# Mutating a nanobody against a Clostridium Nif11 domain-containing protein

Target, a Nif11 domain-containing protein from Clostridium: MSTELSTIEKEIKTKELFLNIFQEKGVSIEELKEAICQSYIDEGFDCKTFDDIPIEEMQTAILDCYEAGGLSFKNMDEVFAHDFDEED

Starting nanobody (VHH): EVQLVESGGGVVQPGGSLRLSCAASGFTFEDYSMSWVRQAPGKGPEWVSSISAKLGVKLYADSVKGRFTISRDNSKNTLYLQMNSLRPEDTALYYCARDSPKPGSSEYDVSSQGTLVTVSS

Predicted structure:
Amino acid sequence: MSTELSTIEKEIKTKELFLNIFQEKGVSIEELKEAICQSYIDEGFDCKTFDDIPIEEMQTAILDCYEAGGLSFKNMDEVFAHDFDEED
Amino acid sequence: EVQLVESGGGVVQPGGSLRLSCAASGFTFEDYSMSWVRQAPGKGPEWVSSISAKLGVKLYADSVKGRFTISRDNSKNTLYLQMNSLRPEDTALYYCARDSPKPGSSEYDVSSQGTLVTVSS
């Protein structure tokens, strides 16, 4: 585990990265959150707002997205370290 | 070899419907977000709709919301666009694209050749 980021800071960064998986031109953050929440509702989750989505689900989606792109991270701390180095 | 091959274009009257298909091969289809893009005569490319990997999050440009529906069938490696209530301004070359797997990227790393949709009286 990282020894430097607070739990709250990690949660905020995780939510930001999760939203970035789906970022498209011309779609507001509010519209994006609604679309994501609707997809969870369609899967049978009790999701009333974006914040109802378990943080673990967001983490898994982020790791899976990087793996599809050829980068295998063990956990979110490795992802946070990678984000500071945009040269990869 | 990564390939995307689309079909379903044609000529239709205003108010009509068409369904476009995009067959994917050479990659693990279900791991990628996929998009439809169109280019009208004399204009630049315009993003139409996207569907995410895994969760199937669906996004639409404002110009097509409520009329177009994106979907995918991972067992057939096929992406779809159902276009209803077509208007003359929907006339364009439509192509499908594989999104870059990088979070925050709006780039496409593979695209199809395109199929022409003409909406005309």

The site combines a target loop, Q23 to V27, with helical surfaces around F22, L32 to E43, and D64 to G69. Hydrophobic residues such as F22, I36 and Y66 lie among acidic ones, including E24, E31 and D64.

On the binder, W47, S50 and L59 surround target E24, while S52, L55 and V57 of CDR2 cover the surface from target F22 across to Y40. In CDR3, P101 and P103 rest against the target helix carrying C65 and A68.

Numbering is sequential along each chain, with no antibody scheme. All structures and binding effects here are computed predictions, not measurements. Each trial is made from, and compared with, the best design so far, called the template.

## Trial 1: P101N/K102E/S106N

P101N/K102E/S106N is predicted to be neutral. In CDR3, N101 keeps the proline's contact with target A68 but gives up G69. The charge reversal at 102 removes only a glancing contact with target D88, and N106 just brushes the target loop. Little changes at the interface, and the starting design remains the template.

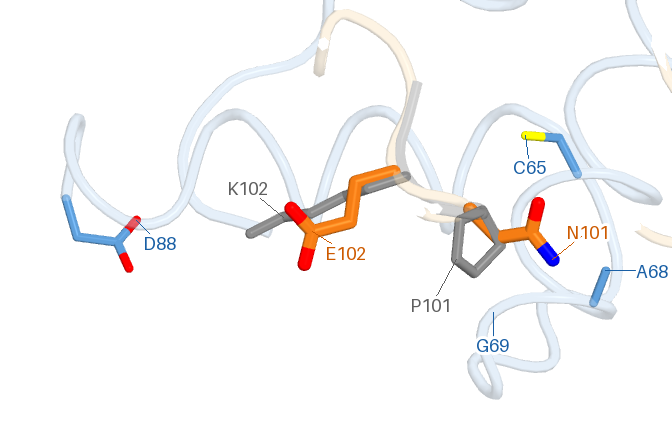
P101N and K102E near target C65, A68, G69 and D88, with old side chains in gray, new ones in orange and target residues in blue. Each close-up shows one of several predicted models, with close polar atoms joined by dashes; the description keeps to bonds found in a majority of the models.

## Trial 2: S50L/V57A/L59I

S50L/V57A/L59I is predicted to be very harmful and is discarded. In the template, S50 meets target E24, V57 covers target F22, A35 and I36, and L59 lies against target E24, V27 and L32. The mutant cannot be placed reliably on the target. Crowding an acid with leucine, shrinking a hydrophobic contact and moving a side-chain branch are all plausible causes.

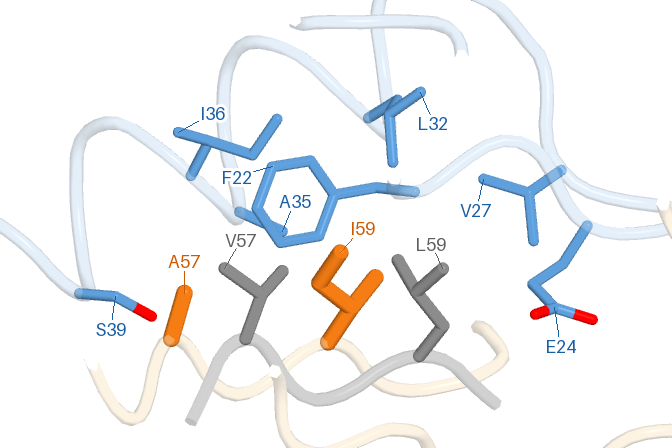
L59I and V57A beside target F22, E24, V27, L32, A35 and I36.

## Trial 3: S106N

On its own, S106N is predicted to be harmless. The serine has no persistent partner, whereas the longer asparagine reaches target K25. This peripheral contact apparently adds little, so the template keeps serine.

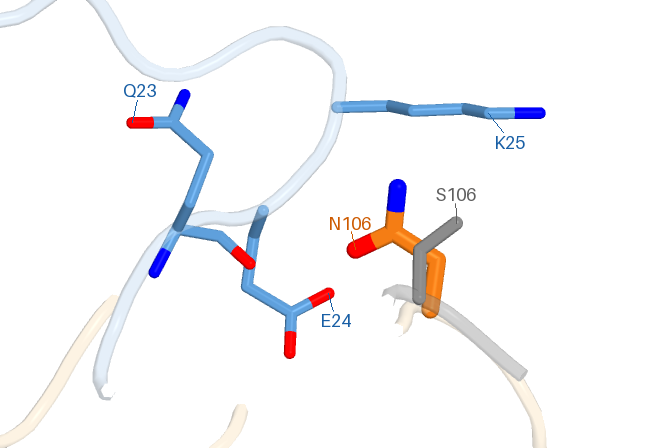
S106N next to target Q23, E24 and K25.

## Trial 4: S52G/V57I/P103N

For S52G/V57I/P103N, the prediction is strongly deleterious. The binder's S52 and V57 normally meet target F22, and P103 rests on target I21, C65 and Y66. No dependable binding geometry emerges for the mutant. Glycine may loosen CDR2, isoleucine may overfill the valine's space, or asparagine may suit a nonpolar surface poorly. None is kept.

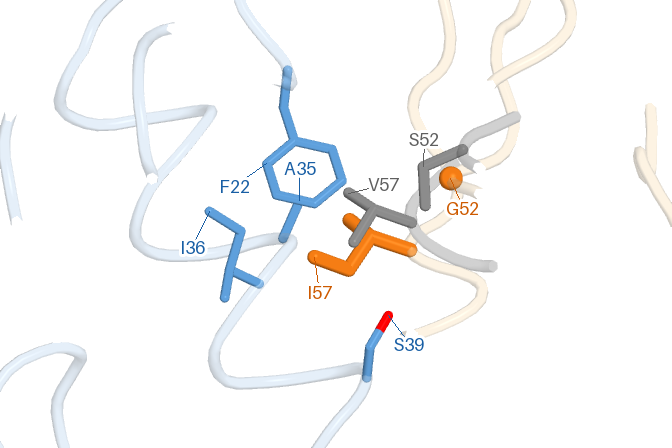
V57I and S52G with target F22, A35, I36 and S39.

## Trial 5: K102G/G104R/S105R

K102G/G104R/S105R is predicted to be beneficial and becomes the template. The direct CDR3 contacts do not explain why: G102 and R105 only graze the target, and position 104 loses its backbone hydrogen bond to target N20.

The gains appear in CDR2, where L55 now reaches target F22 and the G56 backbone hydrogen-bonds to target S39. The binder may be settling differently, and extra positive charge may suit this acidic target, but no single mutation can take the credit.

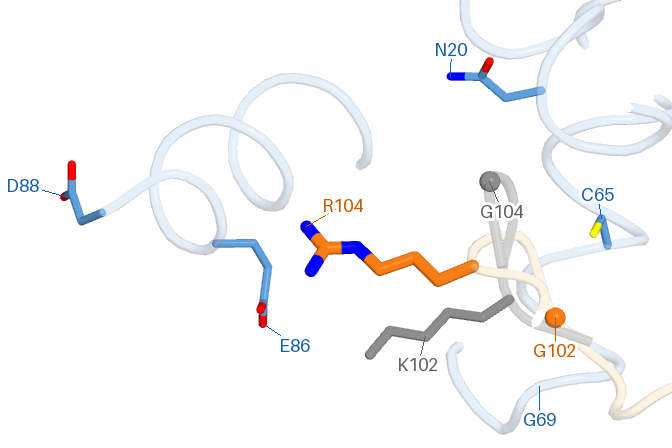
G104R and K102G with target N20, C65, G69, E86 and D88.

## Trial 6: P101H

P101H is predicted to be harmful, so proline stays. Where P101 simply rests on target A68, histidine also hydrogen-bonds to that residue's backbone and touches G69. Binder R105 gains hydrogen bonds to the backbone of target I21 and F22 as well. These additions do not account for the result, a reminder that more contacts need not mean a better design.

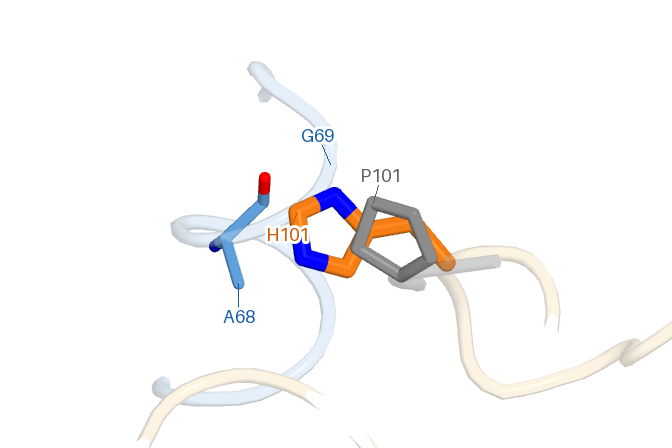
P101H beside target A68 and G69.

## Trial 7: L55S/L59V/P103V

The combination L55S/L59V/P103V is predicted to be severely deleterious and is dropped. It alters separate hydrophobic contacts: binder L55 with target F22 and Y40, L59 with target V27 and L32, and P103 with target C65 and Y66. The mutant's placement is too uncertain to read. Lost nonpolar surface at 55 and 59 is a reasonable suspect, though neither change is isolated.

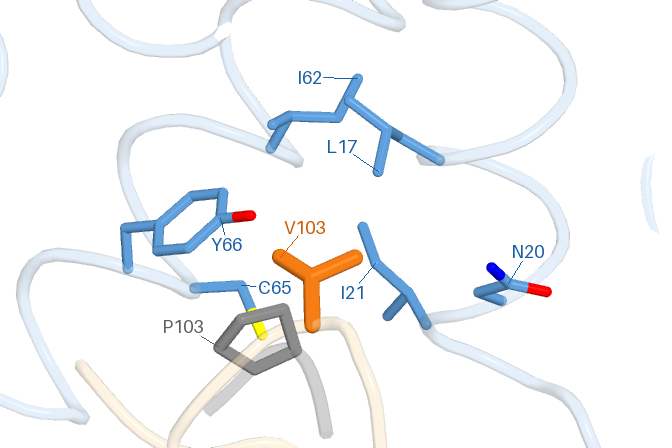
P103V among target L17, N20, I21, I62, C65 and Y66.

## Trial 8: A53R

A53R is predicted to be helpful and joins the template. The CDR2 alanine makes no lasting contact, while arginine extends to form a salt bridge with target D64. Since this is a single mutation, the gain belongs to position 53, most likely through pairing a long, positive side chain with an exposed acid.

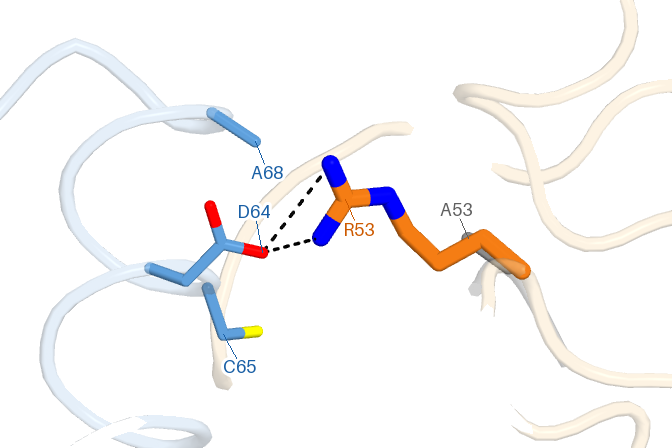
A53R with target D64, C65 and A68.

## Trial 9: R53K

R53K is predicted to be deleterious. Lysine keeps the charge but loses the salt bridge to target D64 and merely skims A68. Positive charge alone seems insufficient here, and arginine's longer reach and broad, hydrogen-bonding guanidinium group probably matter. R53 stays.

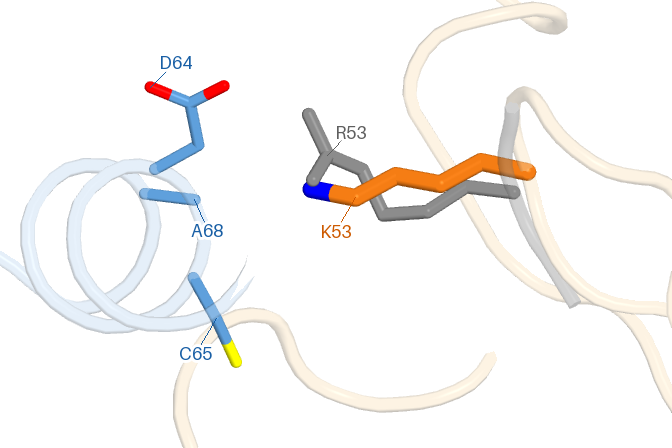
R53K near target D64, C65 and A68.

## Trial 10: P103V

Taken alone, P103V is predicted to be neutral and is not adopted. Valine, like proline, is compact and nonpolar, and it preserves the packing against target C65 and Y66. A backbone hydrogen bond to target N20 disappears, as does the salt bridge from binder K54 to target D64, with no evident cost. This points toward L55S or L59V as the trouble in trial 7, although the template has since changed.

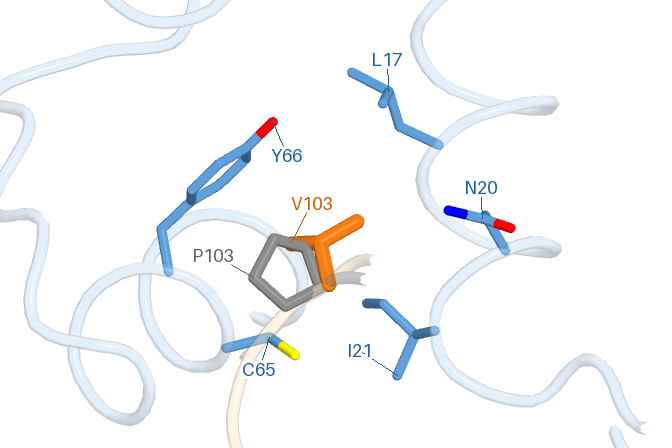
P103V with target L17, N20, I21, C65 and Y66.

## Trial 11: F29V/L55I

F29V/L55I is predicted to be beneficial, and both mutations carry forward. I55 retains leucine's contacts with target F22 and Y40 and adds S39 and E43, suggesting that its branching fits this helix face better. Binder R105 also gains a hydrogen bond to the backbone of target Q23. Position 29, in CDR1, has no stable target contact before or after. L55I is thus the likelier contributor, but an indirect effect of F29V cannot be excluded.

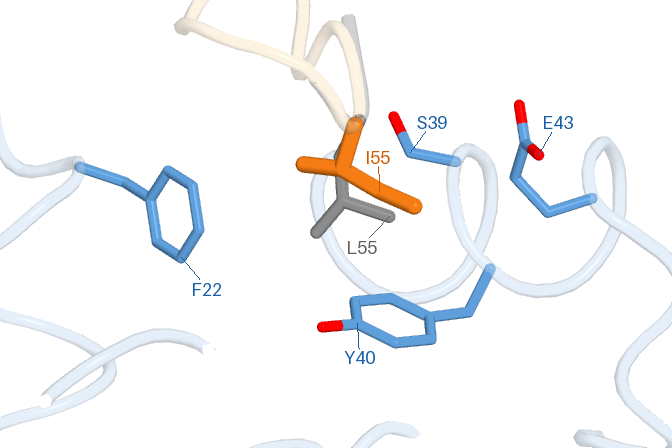
L55I against target F22, S39, Y40 and E43.

## Trial 12: R53S/P101N/R105N

R53S/P101N/R105N is predicted to be very harmful, leaving the template unchanged. S53 loses the salt bridge to target D64, and N105 loses both a salt bridge to target E24 and the hydrogen bond to Q23. N101 picks up target C65 as binder P103 lets go of it. Removing charge pairs on both sides of the site probably outweighs that exchange.

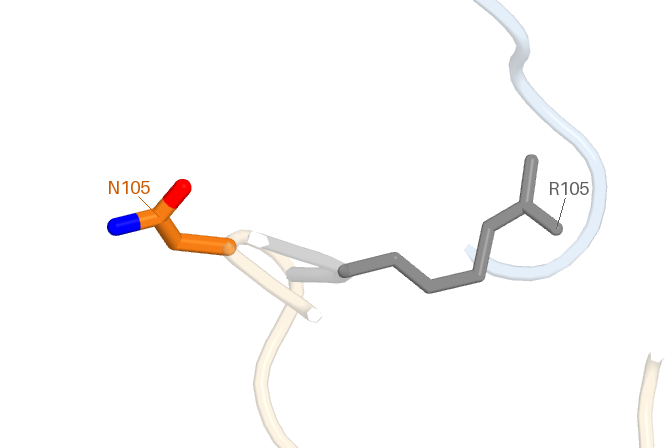
R105N, with the old binder laid onto the new pose and no target residue near enough to draw.

## Trial 13: R53Q/P101H/P103V

Together, R53Q/P101H/P103V is predicted to be harmful and is set aside. Q53 touches target C65 and hydrogen-bonds to the D64 backbone, but cannot form a salt bridge. H101 no longer sits on target A68, and V103 keeps only Y66. Farther away, binder G56 and L59 release target S39 and V27, respectively. Given the earlier single mutations, positions 53 and 101 are the likelier causes.

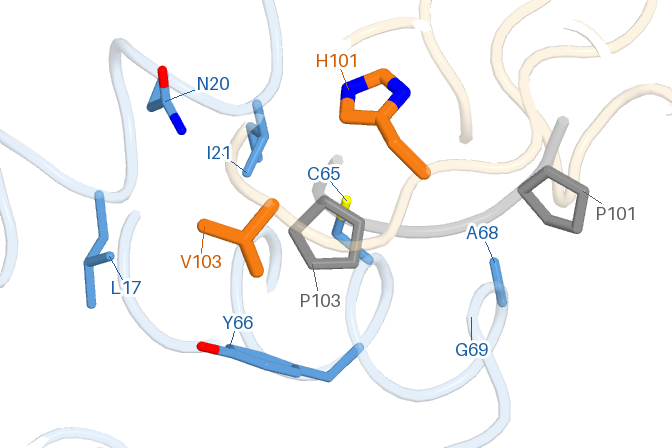
P103V and P101H with target I21, C65, Y66, A68 and G69.

## Trial 14: R53A/P101N/G102R

The prediction for R53A/P101N/G102R is deleterious, and the template stands. Returning to alanine removes the salt bridge with target D64, while N101 adds target C65 and R102 only grazes target L71.

Elsewhere, binder Y32 gains target A68 and binder R104 pairs with target D83. In exchange, I55 loses target F22, and G56 and R105 lose their hydrogen bonds to the target. The new contacts apparently do not replace the established ones.

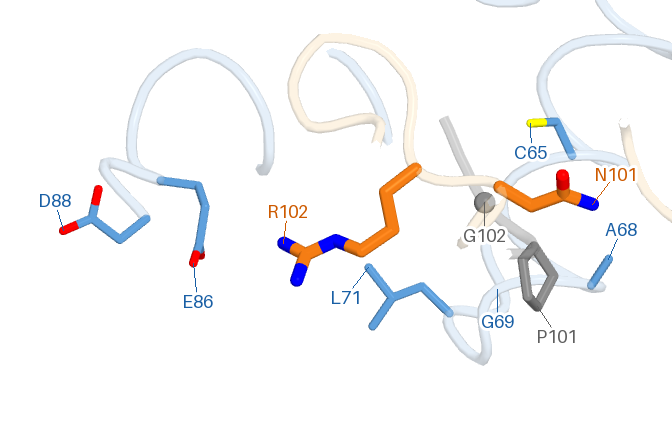
P101N and G102R near target C65, A68, G69 and L71.

## Trial 15: S50R/D99N

S50R/D99N is predicted to be harmless. R50 replaces serine's hydrogen bond to target E24 with a salt bridge and also bonds to the backbone of F22 and Q23. N99 removes a negative charge near the same acid. However, binder R105 loses its links to target Q23 and E24, and L59 loses E24 too. One arginine seems to take over the other's job, which would explain the absence of a net gain. The pair is not kept.

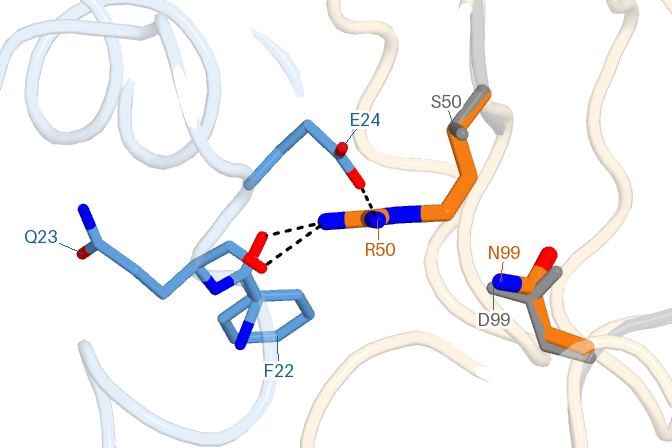
S50R and D99N around target F22, Q23 and E24.

## Trial 16: R53N

R53N is predicted to be strongly deleterious, so arginine is retained. The short, neutral asparagine loses the salt bridge with target D64 and finds no steady replacement. With no other mutation involved, this shows how much the modelled interface depends on position 53.

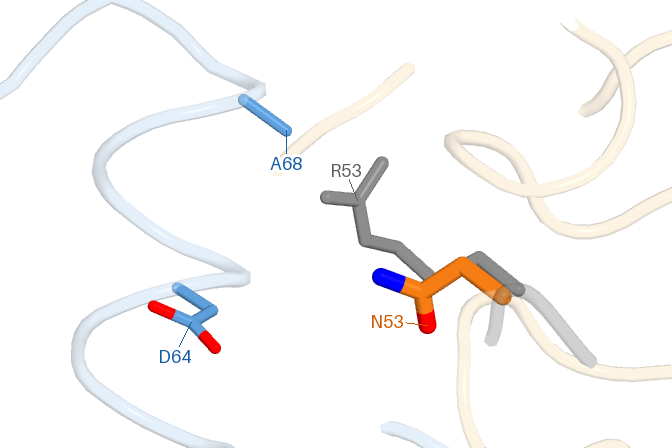
R53N with target D64 and A68.

## Trial 17: R53G/K54E

R53G/K54E is predicted to be highly harmful and is rejected. In the template, both residues form salt bridges with target D64. Glycine removes one partner, and glutamate turns the other into a nearby like charge that probably repels the acid. Although binder P101 gains target G69, the binder also loses the I55 contact with F22, the G56 bond to S39 and the L59 contact with V27.

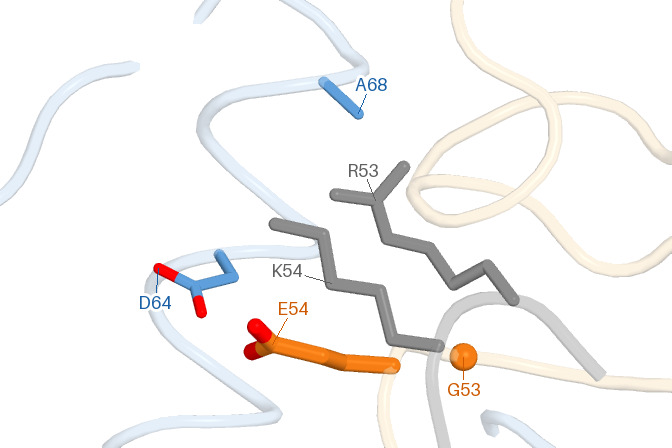
R53G and K54E beside target D64 and A68.

## Trial 18: S35I/S52E/L59I

S35I/S52E/L59I is predicted to be severely harmful and goes no further. I35, like the serine, hardly reaches target E24. E52 still meets target F22, but places a charge beside a hydrophobic ring. I59 keeps target L32 and gains A35 while leaving E24 and V27.

Binder V57 gains target S39, yet I55 loses target F22 and E43, and G56 loses its hydrogen bond. CDR2 may be displaced, though the responsible mutation is unclear.

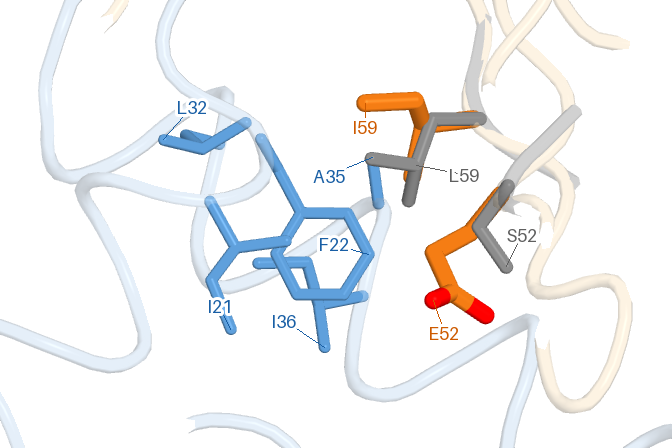
L59I and S52E near target I21, F22, L32, A35 and I36, with the old binder laid onto the new pose.

## Trial 19: K54R

K54R is predicted to be neutral, and the template keeps lysine. Either side chain forms the salt bridge with target D64, so position 54 appears to accept a swap between basic residues that position 53 does not.

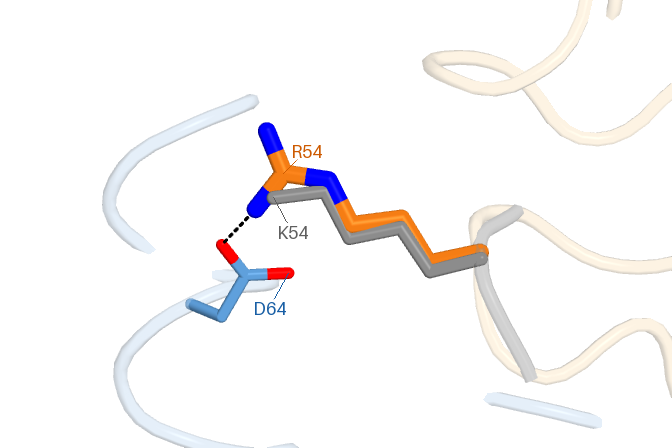
K54R next to target D64.

## The final design: F29V/A53R/L55I/K102G/G104R/S105R

The best design is the template from trial 11, which also carries the mutations of trials 5 and 8. It is predicted to be far better than the starting nanobody, and its interface is modelled with confidence.

Final sequence: EVQLVESGGGVVQPGGSLRLSCAASGFTVEDYSMSWVRQAPGKGPEWVSSISRKIGVKLYADSVKGRFTISRDNSKNTLYLQMNSLRPEDTALYYCARDSPGPRRSEYDVSSQGTLVTVSS

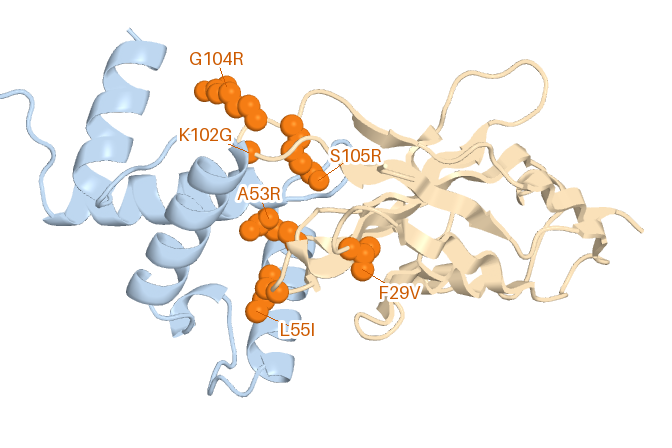
The whole final complex, with the target in pale blue, the binder in pale orange and side chains that differ from the start as orange spheres.

## What this target wants from a binder

The predictions most clearly favor arginine at binder position 53, paired with target D64. Every replacement tried fares worse, including lysine. Position 54 can meet the same acid with lysine or arginine. Target E24 pairs with binder R105, and offering it another arginine through S50R/D99N brings no predicted gain.

They also favor closely fitted aliphatic side chains across the hydrophobic surface: I55 on target F22 and Y40, V57 on target F22, A35 and I36, and L59 on target V27 and L32. Around these, binder W47 covers the target loop, the small S52 sits beside target F22, and the G56 backbone bonds to target S39. In CDR3, proline suits position 101 against target A68, while proline or valine serves at 103 against target C65 and Y66.

The changes to avoid are replacing R53 and putting histidine at 101. Acids at 52 or 54, smaller residues at 55, 57 or 59, and isoleucine at 57 or 59 also look unfavorable, although that evidence comes only from combined mutations.